Changing a nanobody against the phosphomevalonate dehydratase small subunit

The target is the small subunit of phosphomevalonate dehydratase from an archaeon of the TACK group. The modelled binding site spans several strands and their neighboring loops, mixing hydrophobic side chains with charged ones.

Target sequence: MADVYRGRALVKGFAAGEVLISKEPISFFGDVDPDSGVIVKKGHELRGLSLSGKIFVFPYGIGSTVGSYIIYRLSKKGAAPSAIVNVQSEPIIVAGCVLAKIPLMDRLEVNPLEVLRSGYLVEVNCFKGELRVLSKKA

Starting nanobody: EVQLVESGGGLVQAGGSLRLSCAASGSTSGIVLQRWYRQAPGKQRELVASIFNGRPLYYVDSVKGRFTISRDNAENTLYLQMNSLKPEDTAVYYCWDFDTDDDGTEYWGQGTQVTVSS

All structures and effects on binding described here are computed, with outcomes reflecting how a structure prediction model judges the interface, and nothing is measured. Numbering runs sequentially along each chain and follows no antibody scheme.

The first mutant makes three substitutions in the starting nanobody: F52W, G104Y and E106G. In CDR2, F52 lies against target F14, A15 and A16. In CDR3, the G104 backbone hydrogen-bonds to target K128, which E106 only grazes. The mutant is predicted to bind far worse and has no reliable placement on the target. Tryptophan may be too bulky here, but the three effects cannot be separated.

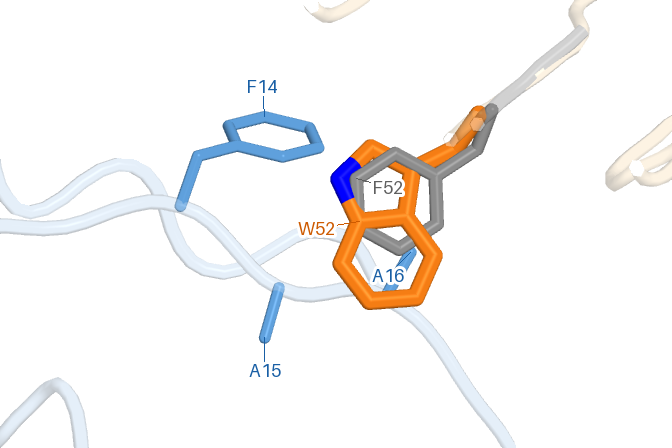
F52W is shown with the old side chain in gray, the new one in orange and target F14, A15 and A16 in blue. Throughout, dashed lines are the polar contacts of just the one model drawn; a bond that most other predictions lack is treated as absent in the text.

Next come S50G and L57F, both in CDR2. S50 brushes target E123, while L57 nestles among target A16, L121, E123 and L134. Predicted binding is greatly reduced, leaving the pose uncertain. A rigid ring may fit poorly where leucine sits, or glycine may loosen the base of the loop.

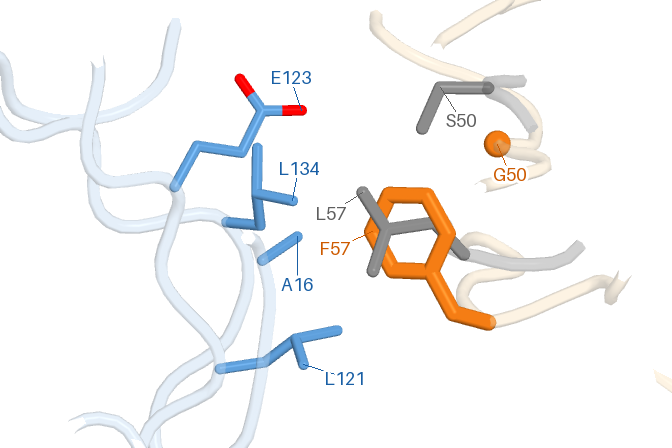
L57F and S50G are shown with target A16, L121, E123 and L134.

Another mutant pairs Y58F with D103Y. Y58 in CDR2 rests on target L134, and D103 in CDR3 forms a salt bridge with target K12. The calculation strongly disfavors the pair and finds no dependable complex. Losing the charge that pairs with the lysine is a plausible cause.

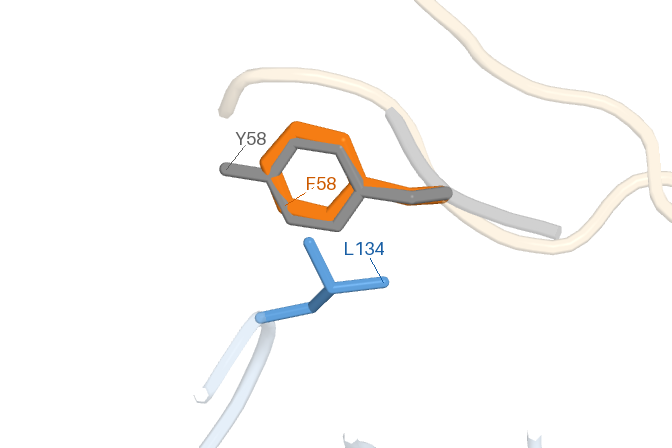
Y58F is shown beside target L134.

Y58L replaces the same ring on target L134, together with T105A at a CDR3 position that has no lasting contact. This mutant is predicted to bind much worse, with no clear pose. Leucine may be a poor stand-in for a broad aromatic face.

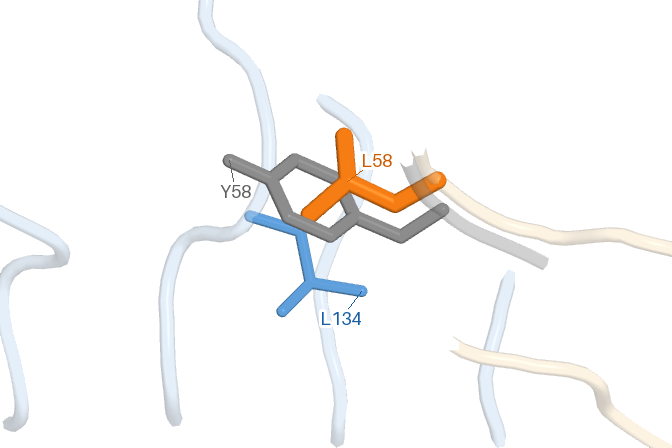
Y58L is shown beside target L134.

L57F is now combined with E106G, altering the leucine among target A16, L121, E123 and L134 and the glutamate at the edge of target K128. Predicted binding is sharply reduced, and the placement is unreliable. Each substitution has already appeared in a disfavored mutant, so either could be responsible.

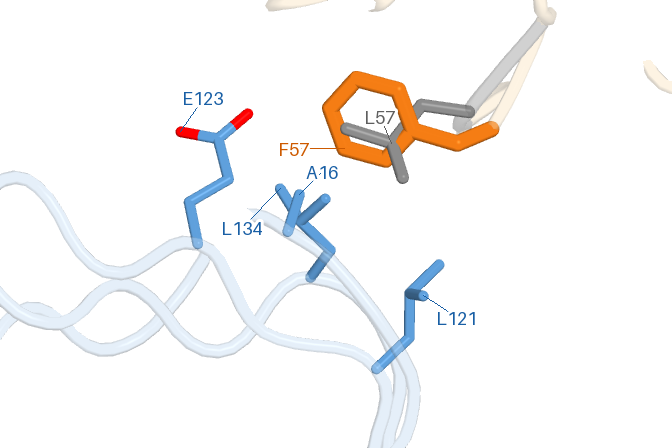
L57F is laid onto the earlier design's pose, with target A16, L121, E123 and L134.

F98L and T100V both change CDR3, where F98 lies against target N125, F127 and K128, and T100 touches target F127. The mutant is predicted to bind better and becomes the running best, carrying both substitutions forward. L98 now meets target F14, while V100 stays on target F127. Valine swaps threonine's hydroxyl for a methyl group, which probably suits an aromatic neighbor, though the gain belongs to the pair.

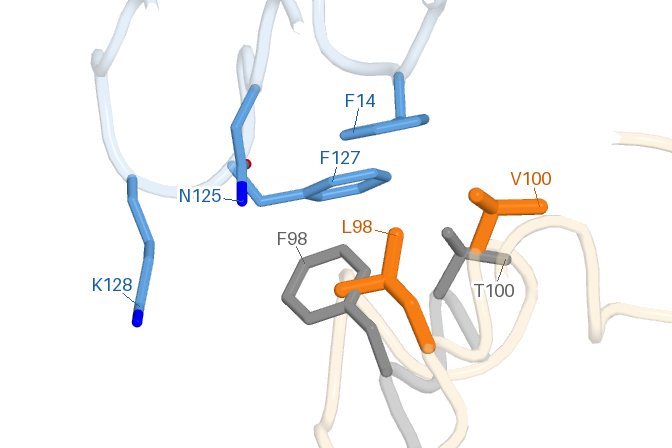
F98L and T100V are shown with target F14, N125, F127 and K128.

On this background, Y58E replaces the ring on target L134, and G104S alters a glycine that now just skims target F127. The result is strongly disfavored by the calculation, with no trustworthy pose. A carboxylate is likely a poor partner for leucine, and serine may restrict a backbone shape that glycine allows.

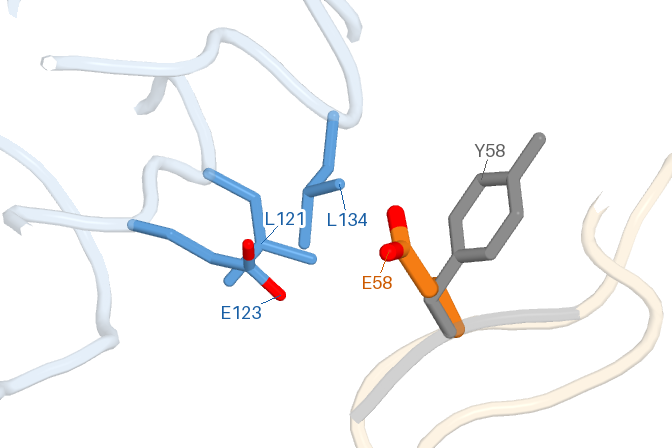
Y58E is laid onto the earlier design's pose, with target L121, E123 and L134.

F52Y adds a hydroxyl to the ring covering target F14, A15 and A16, while D102N neutralizes a CDR3 residue with no regular partner. Predicted binding is improved, and both substitutions join the running best. Y52 covers the same three residues and N102 remains free of steady contact, so the contacts do not explain the gain.

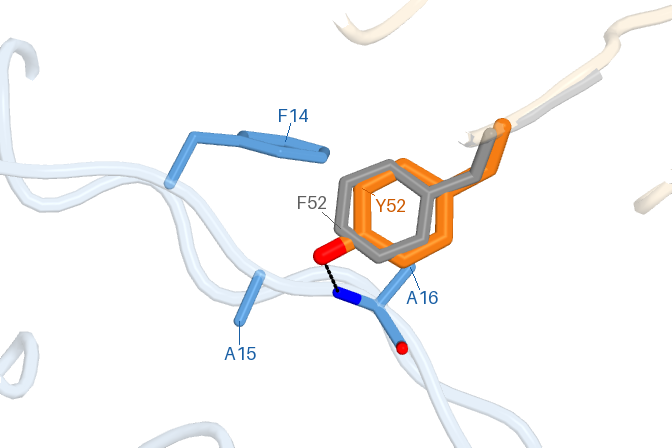
F52Y is shown with target F14, A15 and A16.

Y52V, L57I and Y58G reshape CDR2 together. Y52 covers target F14, A15 and A16, L57 touches target A16, L121 and L134, and Y58 also meets L134. The mutant is predicted to bind far worse and cannot be placed with confidence. Removing two rings probably strips away much of the loop's packing surface.

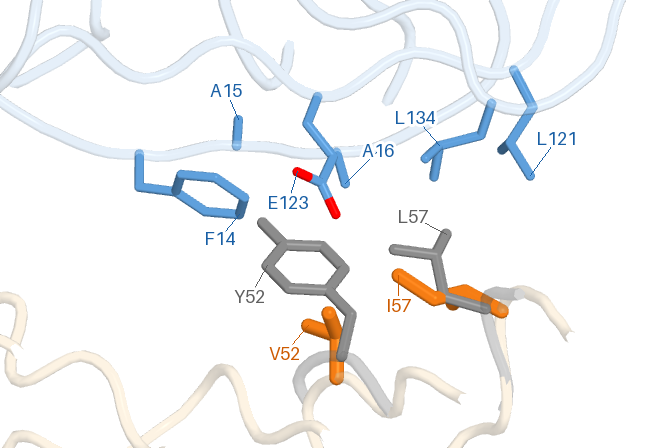
L57I and Y52V are laid onto the earlier design's pose, with target F14, A15, A16, L121, E123 and L134.

The next mutant carries L33D and Y52W. L33 in CDR1 leans on target F14, which Y52 covers along with A15 and A16. Predicted binding is greatly reduced, and no convincing pose emerges. A charge beside a phenyl ring may be costly to bury, and tryptophan may again crowd the strand.

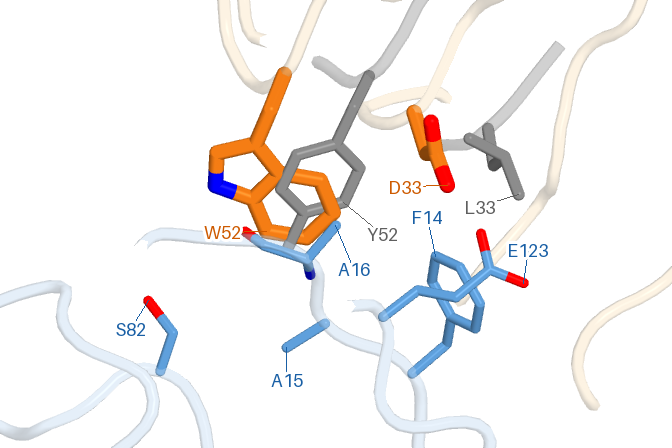
Y52W and L33D are shown with target F14, A15, A16, S82 and E123.

L33A, Y58F and T105A trim the leucine on target F14, the tyrosine on target L134 and a threonine without a steady partner. The calculation favors this mutant, and all three substitutions enter the running best. A33 still reaches target F14, and F58 touches target S135 as well as L134. The hydroxyl at position 58 thus seems dispensable. Y58F and T105A each appeared in a disfavored mutant earlier, which casts suspicion on their partners there, D103Y and Y58L, although the background has changed.

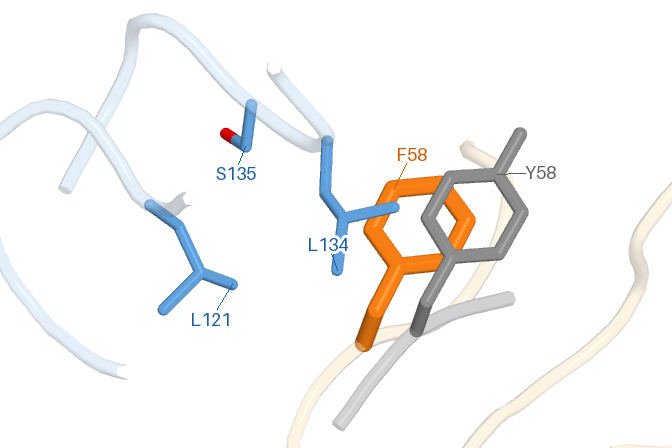
Y58F is shown with target L121, L134 and S135.

R55G in CDR2 and D101L in CDR3 replace residues that make no lasting contact. Predicted binding is essentially unchanged, and neither is kept. The new residues also stay off the target, but contacts shift elsewhere. Binder V32 gains target F14, and Y52 trades target A15 for packing and a hydrogen bond with target E123. Binder L57 loses target A16 and L121, so gains and losses may cancel.

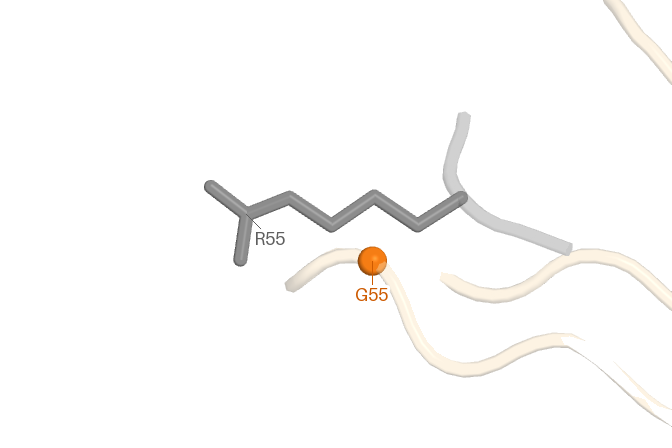
R55G is shown with no target residue close enough to draw.

R35Y and G104K follow. R35 in CDR1 forms a salt bridge with target E123 while sitting near the like charge of target R132, and G104 lightly touches target F127. This mutant is predicted to bind much worse, with an unresolved pose. The salt bridge may be worth more than any relief from repulsion, though lysine at 104 could also disturb CDR3.

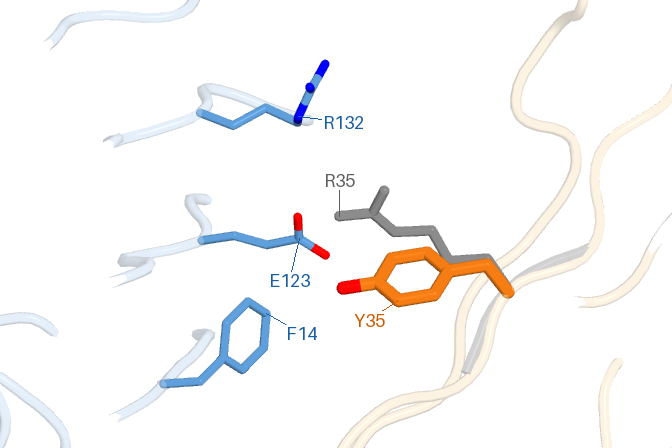
R35Y is laid onto the earlier design's pose, with target F14, E123 and R132.

Y52V removes the ring over target F14, A15 and A16, and D103E lengthens the acid paired with target K12. The calculation strongly disfavors the combination. V52 only grazes target F14 and A16, and E103 has no salt bridge, merely brushing target K12 and F127. Valine appears too short, and keeping the charge at 103 does not preserve the pairing in this mutant.

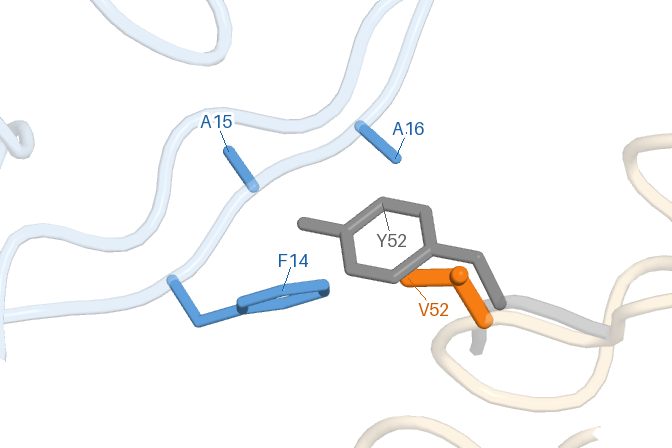
Y52V is shown with target F14, A15 and A16.

Q34M in CDR1 is tried with R55G and D101L, all at positions lacking steady contact. Predicted binding stays about level, so the running best stands. None of the new residues engages the target, and binder V32, Y52 and L57 shift their contacts just as with R55G and D101L alone. Q34M therefore seems to add little.

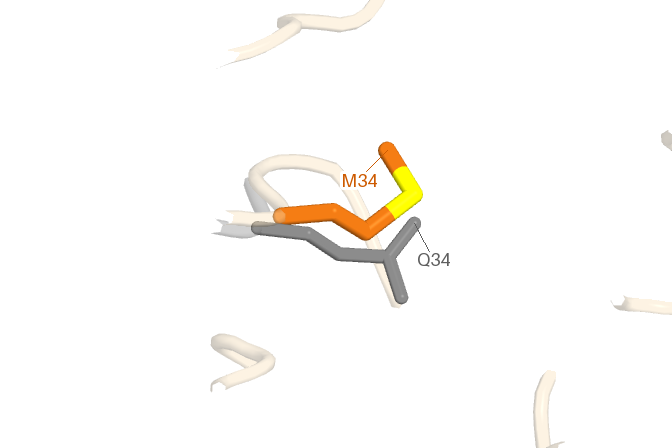
Q34M is shown with no target residue near enough to draw.

Another mutant combines Y52L, L98F and A105S. Y52 covers target F14, A15 and A16, L98 touches target F14, and A105 has no regular partner. Predicted binding is reduced. L52 keeps all three contacts, F98 reaches target N125, F127 and K128 as well as F14, and S105 stays free. However, binder E106 loses a salt bridge with target K128. That loss, or the missing ring at 52, may outweigh the wider reach of F98.

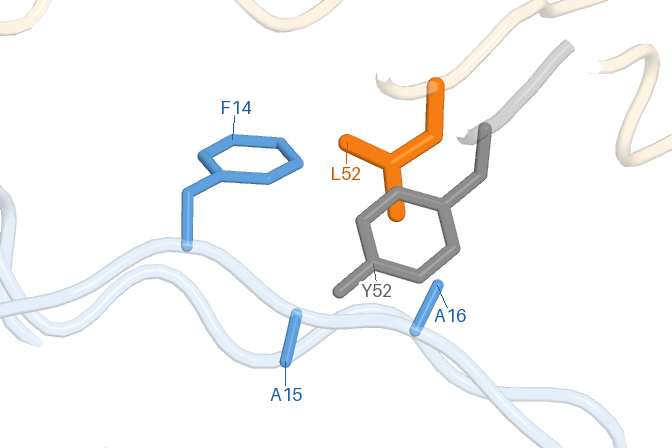
Y52L is shown with target F14, A15 and A16.

The best design overall carries L33A, F52Y, Y58F, F98L, T100V, D102N and T105A. It is predicted to bind far better than the starting nanobody, and its interface is modelled with confidence.

Final nanobody: EVQLVESGGGLVQAGGSLRLSCAASGSTSGIVAQRWYRQAPGKQRELVASIYNGRPLFYVDSVKGRFTISRDNAENTLYLQMNSLKPEDTAVYYCWDLDVDNDGAEYWGQGTQVTVSS

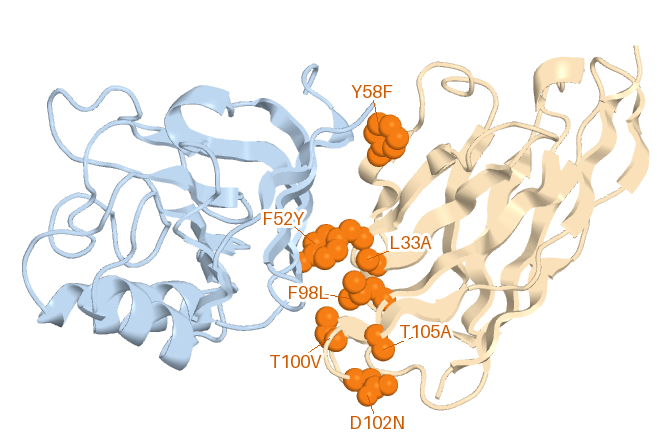
The final complex is shown with the target in pale blue, the binder in pale orange and the side chains that differ from the start as orange spheres.

For this target, the predictions favor hydrophobic side chains of well-matched size. In CDR2, that means a single aromatic ring at 52 over target F14, A15 and A16, leucine at 57 against target A16, L121 and L134, and an aromatic ring at 58 on target L134. Alanine at binder position 33 and leucine at 98 suit target F14, while valine at 100 suits target F127.

Around this packing, the favored design has salt bridges from binder R35 to target E123, and from binder D103, E106 and framework D61 to target K12, K128 and K137, respectively. The predictions argue for keeping these pairs and the glycine at 104. They argue against tryptophan or aliphatic residues at 52, phenylalanine at 57, loss of the ring at 58 and an acid at 33. Because every mutant combines substitutions, these preferences for individual positions remain inferences.